# An antibody Fv against the helix and sheet edge of BOLA2

The surface that this antibody Fv is designed to cover on BOLA2, a flowering-plant protein, combines a helical face, neighbouring strands and adjoining loops.

Target sequence: MGVTKEQVESSLTSKLKPSHLEVTDTSGGCGASFVVEIVSEQFEGKRLLERHRLVNAALEEEMKEIHALSIKKAITPEQWKQQQESVEPKSEA

Starting Fv: VH: QVQLVQSGGGVVQPGRSLKLSCLASGYDIEFYFHNWVKQRPGRGLEWIGRIHMGLPIEHYNQDFKDRFTISRDKSKNTLYLQMNSLRPEDTAVYYCARQELLRLEDWGQGTLVTVSS VL: DIQMTQSPSTLSASVGDRVTITCKASENINYSLSWYQQKPGKAPKLLIYGASTLQTGVPSRFSGSGSGTDFTLTISSLQPDDFATYYCGQLLSSPSTFGQGTKVEVK

Predicted starting complex, target first:
């Protein structure tokens, strides 16, 4: 029907080189809708809107077949580390 | 607050063209698909197609693809439905709707198009 | 194309009645079904998505169930505000498709 979770993971990995990546197929395995959490150094110095644009651009080919994409998290490795080790102040990137 | 404000409808003669507008506000529109849905008087909902506001991607119902074109102007936060070679059967209310995942979460108020000879 | 078939087409009911509407998909759509409510002269309004998740602000008397091809919308105790037309719809496959609608009328 659509693309596989592995195809989405592969494109994000190759283009954004994440240190952490979680892709969830929200269409019950049909490959039509995905939620993404991604941690990448390439987000350093970028505002949230620009980070989301990078993720969308990395998945442009996949978006021809999938019908929905939601970016739940797009943060830097430093932000990720802070979340893992302590109560993190609210991020306003 | 998510808002979809529609305009551009009216009464037209068969064979003419009409362009409907849907102005989006209250969210970052470039990350969403937006859909056009047709409803003939007293009838159900019929999907026309969708457009992604940030990527060059459209999906069409093949029944409409020959005469209807969906487009967008990202700088104006607006999507459009171009309807060509209009027929009496195109008389309907046309809705735009924002897609969240696999649902049509927010709907515009609808635009009436009347095609009458 | 995935055809969505609702039944009944029209349903007469009184305030307080339990109302059940069914929607059958011609192919497996897992849980990717939404229900919409439409009142005359108004745009459709999302009620339920993912087959069973209530949209924010929707009264708890509405519930949805089902998966695969068979889905049900239930109104546990019909209120005056619930007389409307209900549509099921799927965006899983292109073209996206809707059921023909079920009009819930005053008995």

The target's helical face mixes hydrophobic side chains (Leu48, Leu49, Met63) with polar and charged ones (His52, Arg53, Asn56, Glu60, Lys64). Beside it, the loop bearing His67 enters a strand at Ala68, and another loop, containing Ser27 and Cys30, enters a strand at Ser33. Numbering is sequential along each chain, rather than by an antibody convention.

All structures and binding outcomes here are predictions, with no experimental measurement behind them. Each design is made from, and compared with, the best so far, called the template. The starting Fv has no reliably modelled binding pose.

## 1. Heavy-chain Glu30Met and light-chain Leu91Gly

Binding is examined for heavy-chain Glu30Met (CDR-H1) with light-chain Leu91Gly (CDR-L3), and the predicted result is a loss relative to the template. One mutation removes a charge, the other a whole side chain. Neither Fv docks convincingly, so contacts cannot explain the loss.

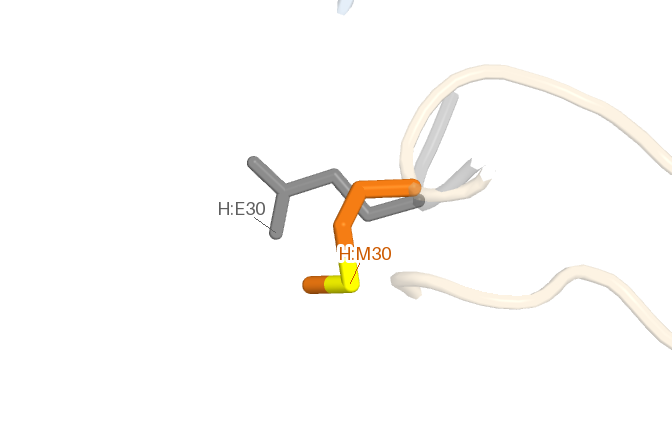
Heavy-chain Glu30Met, with the old binder laid onto the new pose, the old side chain gray and the new orange; target residues, blue in these close-ups, are too distant to appear. Here and below, any dashes link polar atoms that lie close in one sampled model; some don't hold up in repeat predictions, and the text doesn't count them.

## 2. Heavy-chain His59Asn

Per the model, binding after heavy-chain His59Asn in CDR-H2 moves downward. A small amide replaces the imidazole ring, but the pose remains uncertain and no lost contact can be identified.

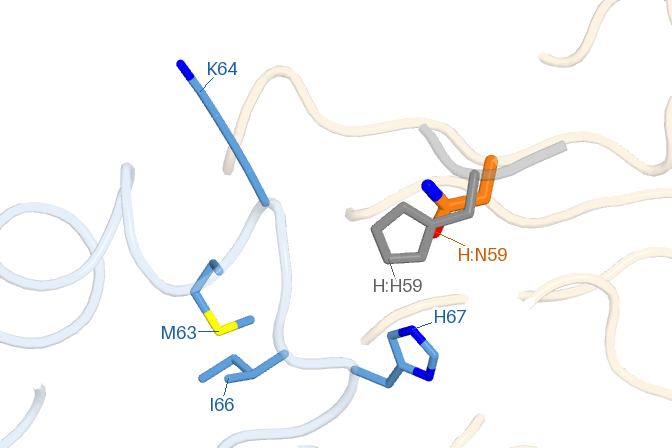
Heavy-chain His59Asn with target Met63, Lys64, Ile66 and His67.

## 3. Light-chain Ser93Pro

In comparison to the template, the binder carrying light-chain Ser93Pro in CDR-L3 shows a predicted loss of affinity. Proline restricts the backbone, though without a dependable pose the cause stays open.

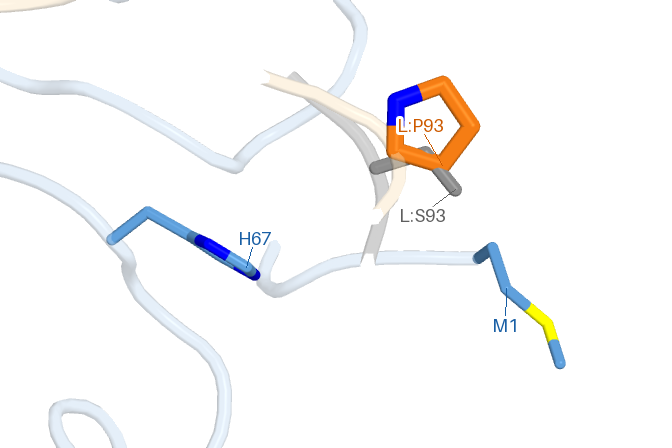
Light-chain Ser93Pro with target Met1 and His67.

## 4. Heavy-chain Arg50Lys and Leu102Thr

For heavy-chain Arg50Lys (CDR-H2) with Leu102Thr (CDR-H3), the computed result is a loss of binding. The first keeps a positive charge, while the second makes a hydrophobic side chain smaller and more polar. There is still no trustworthy complex to interpret, and the starting Fv remains the template.

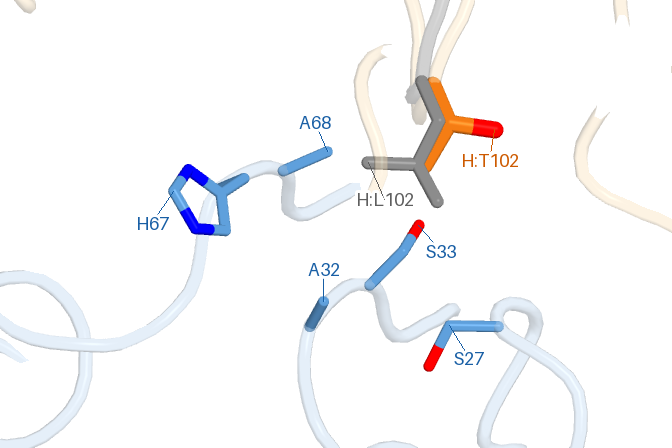
Heavy-chain Leu102Thr with target Ser27, Ala32, Ser33, His67 and Ala68.

## 5. Heavy-chain Asp28Glu and His52Tyr

Modelled binding after heavy-chain Asp28Glu (CDR-H1) and His52Tyr (CDR-H2) moves sharply upward. A well-defined pose appears, with both new residues on the target's helical face. Glu28, one methylene longer than aspartate, rests against target Leu49. Tyr52 hydrogen-bonds to target Asn56 and packs against both that residue and Met63.

Tyrosine plausibly suits this mixed patch because it offers a broad ring together with a polar hydroxyl. The gain belongs to the pair, however, as neither mutation is tested alone. Both enter the template.

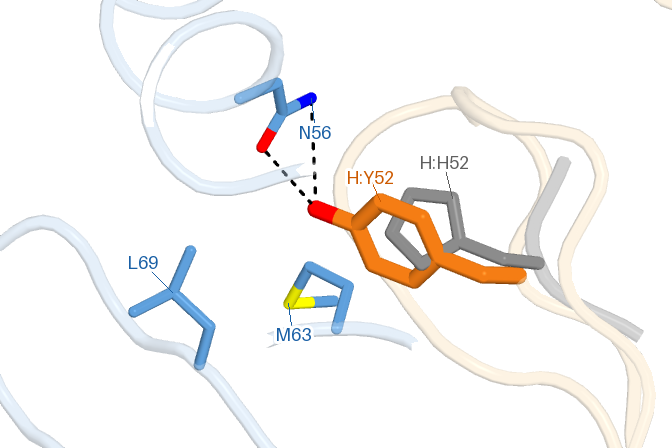
Heavy-chain His52Tyr with target Asn56, Met63 and Leu69.

## 6. Heavy-chain Leu102Phe

The binder carrying heavy-chain Leu102Phe shows a large predicted loss of affinity. In the template, this CDR-H3 leucine lies against target Ser27 and Ser33; with phenylalanine, the pose becomes unreliable. Both are hydrophobic, which suggests that shape matters and that a rigid ring fits poorly here.

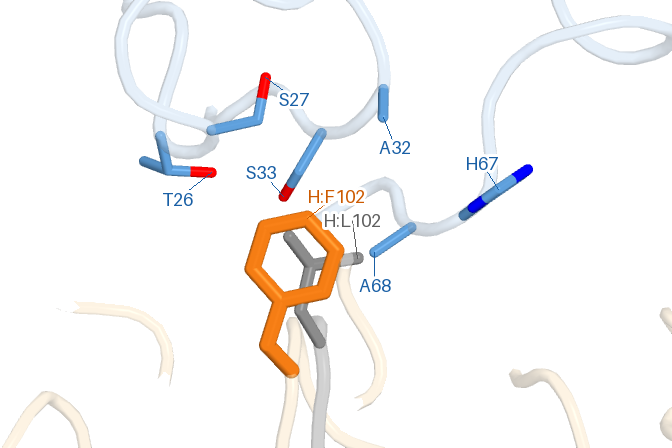
Heavy-chain Leu102Phe with target Thr26, Ser27, Ala32, Ser33, His67 and Ala68.

## 7. Heavy-chain Leu102Thr

When heavy-chain Leu102Thr is examined alone, the predicted result is a large loss of binding. Leucine's packing against target Ser27 and Ser33 again gives way to an uncertain pose. With both a larger and a smaller residue disfavored, the site appears to need leucine's particular reach and shape.

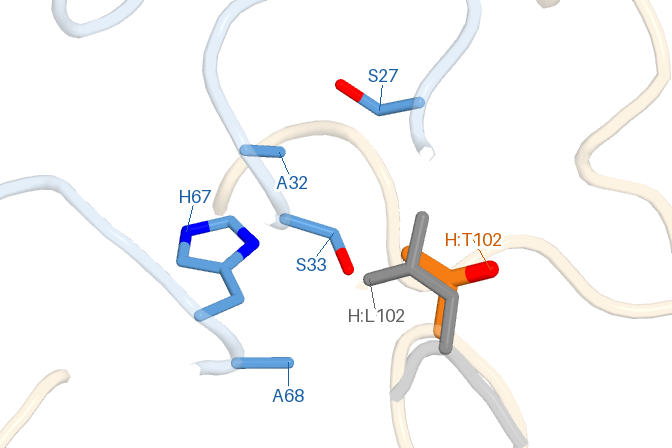
Heavy-chain Leu102Thr with target Ser27, Ala32, Ser33, His67 and Ala68.

## 8. Light-chain Ser93Gly

Per the model, binding after light-chain Ser93Gly moves upward. Serine and glycine alike only graze target His67, so contacts do not account for the gain. Glycine may let CDR-L3 settle more comfortably, an inference consistent with the loss from rigid proline on the earlier template. Gly93 is carried forward.

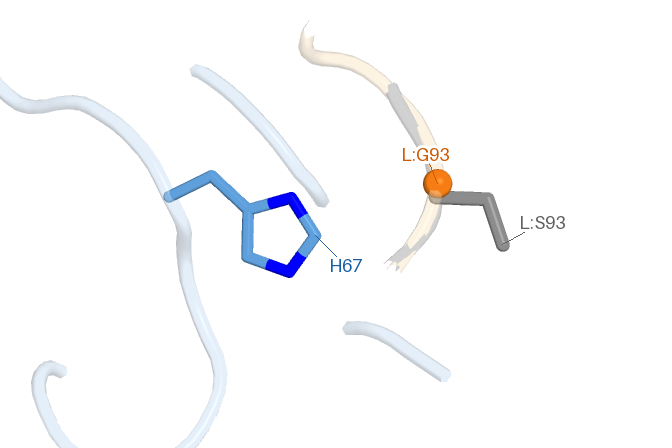
Light-chain Ser93Gly with target His67.

## 9. Heavy-chain Glu30Lys and Phe31Gln

Compared with the template, the binder carrying heavy-chain Glu30Lys and Phe31Gln in CDR-H1 shows a steep loss of predicted affinity. In the template, Glu30 packs against target Arg53 and forms a salt bridge with it, while Phe31 covers target Leu49, His52 and Arg53. The variant has no dependable pose. Reversing a charge beside arginine and giving up an aromatic surface could each be costly, but their shares cannot be separated.

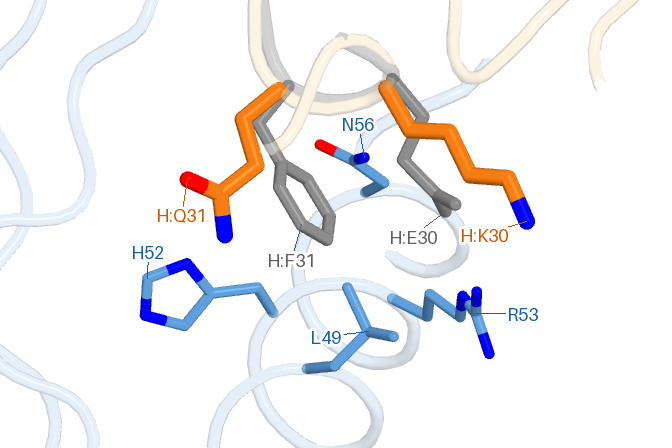
Heavy-chain Phe31Gln and Glu30Lys, laid onto the earlier design's pose, with target Leu49, His52, Arg53 and Asn56.

## 10. Heavy-chain Leu55Tyr and light-chain Leu92Phe

For heavy-chain Leu55Tyr (CDR-H2) with light-chain Leu92Phe (CDR-L3), the computed result is a large loss of binding. Heavy-chain Leu55 had lain along target Asn56, Glu60 and Met63. Light-chain Leu92 had packed against target Ser27 and Cys30 and made a backbone hydrogen bond to target His67. With both rings present, the model no longer places the Fv with confidence, perhaps because one or both crowd the interface.

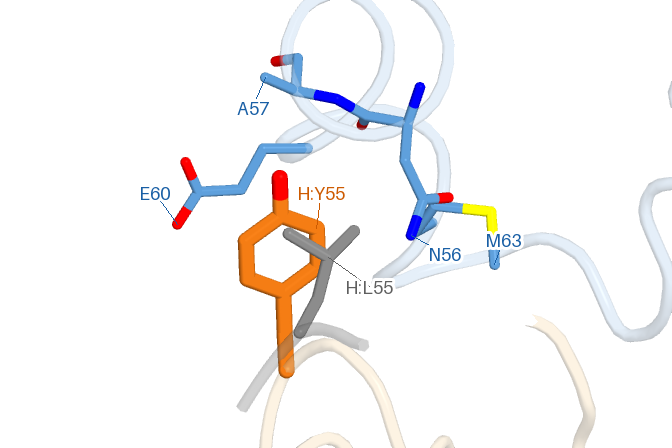
Heavy-chain Leu55Tyr with target Asn56, Ala57, Glu60 and Met63.

## 11. Light-chain Ser32Leu

Modelled binding after light-chain Ser32Leu in CDR-L1 moves upward. Serine only brushes target Thr26 and Ser27, whereas the longer leucine packs against Ser27, probably filling space beside that loop.

Other contacts shift too. Heavy-chain Glu30 and Phe31 stop packing against target Arg53 and gain target Leu49 and Leu48, respectively, although the salt bridge survives. Light-chain Asn30 loses its hydrogen bond to the backbone of target Ser27, and heavy-chain framework Lys74 comes near the like charge of target Arg53. The gain may therefore reflect the whole adjustment. Leu32 joins the template.

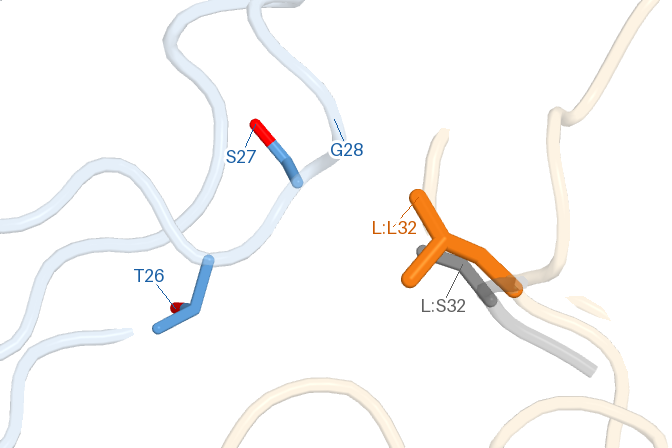
Light-chain Ser32Leu with target Thr26, Ser27 and Gly28.

## 12. Heavy-chain Leu102Thr

Against the updated template, the binder carrying heavy-chain Leu102Thr shows a large predicted loss of affinity. Here a pose persists, allowing a direct comparison: leucine packs against target Ser27, Ser33 and His67, while threonine keeps only a glancing contact with Ser33. The shorter side chain apparently cannot span the gap between the target's two loops.

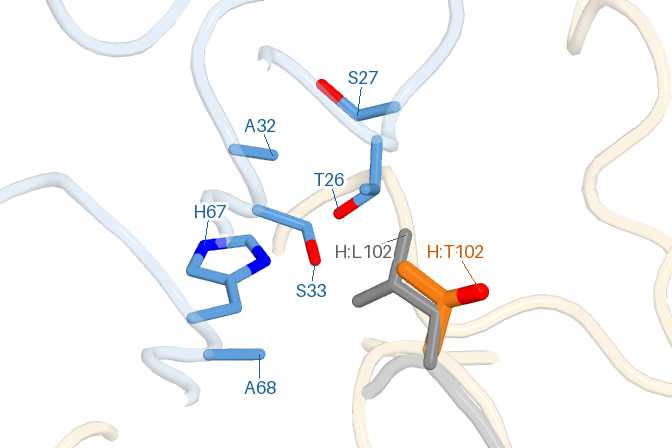
Heavy-chain Leu102Thr with target Thr26, Ser27, Ala32, Ser33, His67 and Ala68.

## 13. Heavy-chain Glu30Trp and light-chain Leu92Ile

Binding is examined for heavy-chain Glu30Trp with light-chain Leu92Ile, and the predicted result is a large loss. Light-chain Ile92 retains leucine's packing on target Cys30 and its backbone hydrogen bond to target His67. Heavy-chain Trp30 still meets target Leu49 but cannot form the salt bridge to Arg53. In addition, heavy-chain Glu28 loses target Leu49, and heavy-chain Leu55 loses target Glu60.

The missing salt bridge is a plausible cause, and every variant lacking Glu30 has fared worse. Each also carries a second mutation, so this remains an inference.

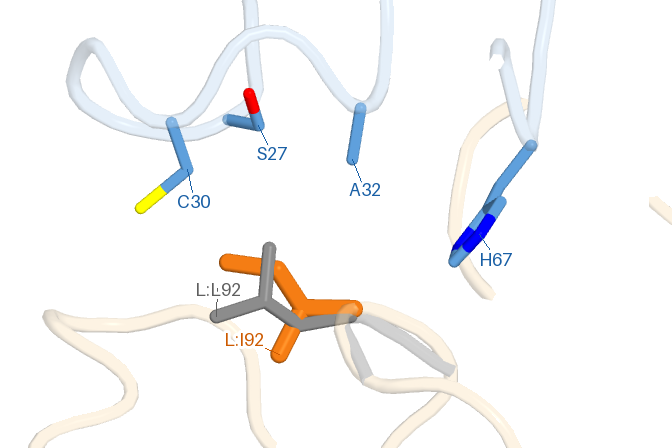
Light-chain Leu92Ile with target Ser27, Cys30, Ala32 and His67.

## 14. Heavy-chain Phe33Arg

Per the model, binding after heavy-chain Phe33Arg in CDR-H1 moves downward. Phenylalanine packs against target Met63, His67 and Ala68. Arginine keeps the latter two and adds a hydrogen bond to the His67 backbone, but gives up Met63. Heavy-chain Leu55, His59 and Leu102 also lose their packing on target Glu60, His67 and Ser27, respectively. The new hydrogen bond seemingly cannot repay the lost packing and the cost of a charge in this partly hydrophobic patch.

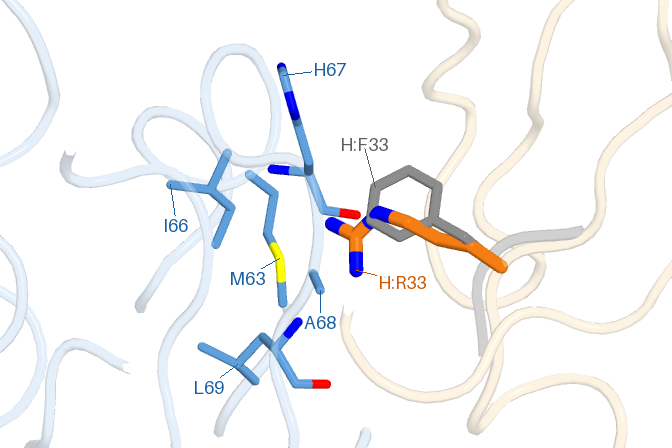
Heavy-chain Phe33Arg with target Met63, Ile66, His67, Ala68 and Leu69.

## 15. Light-chain Leu92Val

The binder carrying light-chain Leu92Val shows essentially no change in predicted affinity. Valine preserves the packing on target Cys30 and the backbone hydrogen bond to target His67, and heavy-chain Arg50 gains contact with His67. A backbone bond needs no particular side chain, which may explain why a smaller aliphatic residue suffices. This tolerance hints that Trp30 was the more damaging mutation in design 13. The template keeps Leu92.

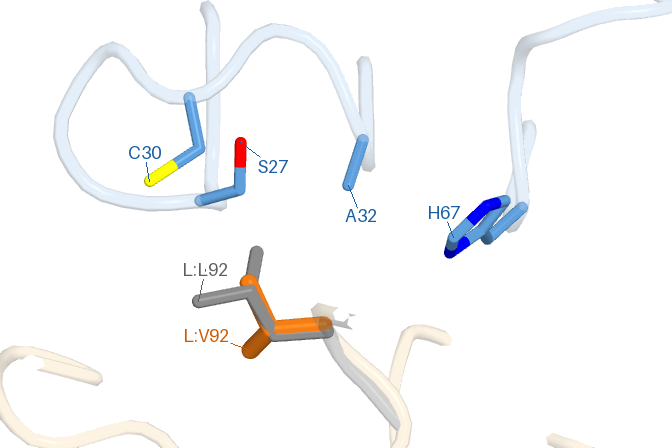
Light-chain Leu92Val with target Ser27, Cys30, Ala32 and His67.

## 16. Heavy-chain Leu101Thr

For heavy-chain Leu101Thr in CDR-H3, the computed result is a large loss of binding. Leucine lightly touches target Thr26, Ser33, Phe34, Val35, Ala68 and Ser70, whereas threonine skims only Ser33, His67 and Ala68. Heavy-chain Phe31 also loses target Leu48, and heavy-chain Lys74 moves away from target Arg53. Such faint contacts explain the size of the loss poorly, although leucine may shield the strand surface or support the shape of CDR-H3.

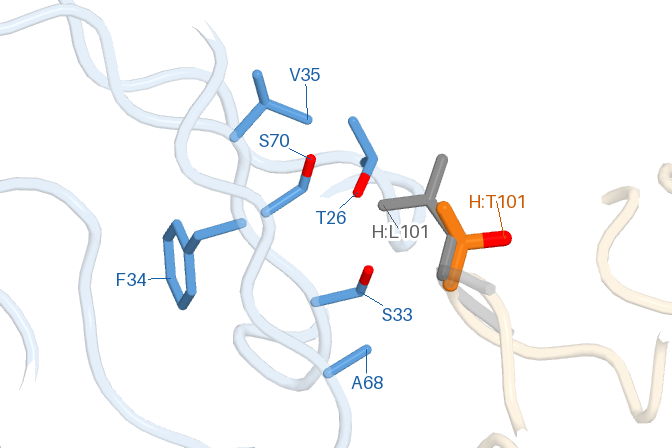
Heavy-chain Leu101Thr with target Thr26, Ser33, Phe34, Val35, Ala68 and Ser70.

## The resulting Fv

Design 11 is the best overall, with a confidently modelled interface and far better predicted binding than the start. It carries heavy-chain Asp28Glu and His52Tyr with light-chain Ser32Leu and Ser93Gly.

Final Fv: VH: QVQLVQSGGGVVQPGRSLKLSCLASGYEIEFYFHNWVKQRPGRGLEWIGRIYMGLPIEHYNQDFKDRFTISRDKSKNTLYLQMNSLRPEDTAVYYCARQELLRLEDWGQGTLVTVSS VL: DIQMTQSPSTLSASVGDRVTITCKASENINYLLSWYQQKPGKAPKLLIYGASTLQTGVPSRFSGSGSGTDFTLTISSLQPDDFATYYCGQLLGSPSTFGQGTKVEVK

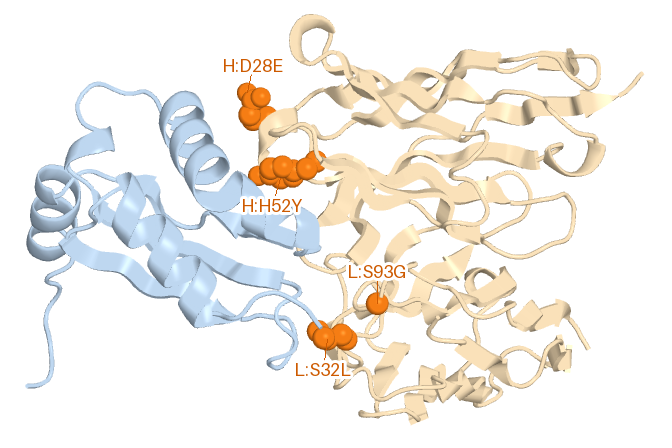
The final complex, with the target pale blue, the binder pale orange and the side chains that differ from the start as orange spheres.

## What the predictions favor

On the target's helical face, the predictions favor heavy-chain packing combined with well-placed polar groups. Heavy-chain Glu28 and Phe31 cover target Leu49, Glu30 pairs with target Arg53, and Tyr52 hydrogen-bonds to target Asn56. Heavy-chain Phe33, Tyr52, Leu55 and Ile57 surround target Met63. Of these heavy-chain positions, only 33 is tested singly.

Target His67 anchors the other side, through hydrogen bonds involving heavy-chain Gln99 and the backbones of light-chain Leu91 and Leu92. Over the nearby strands and loops, leucine is favored at heavy-chain 101 and 102 and light-chain 32. Light-chain 92 accepts leucine or valine, and light-chain 93 does best as glycine.

The predictions argue against threonine at heavy-chain 101 or 102, phenylalanine at heavy-chain 102, arginine at heavy-chain 33 and, on the starting Fv, proline at light-chain 93. Less certainly, they discourage removing the acid that faces target Arg53 or putting aromatic rings at heavy-chain 55 and light-chain 92.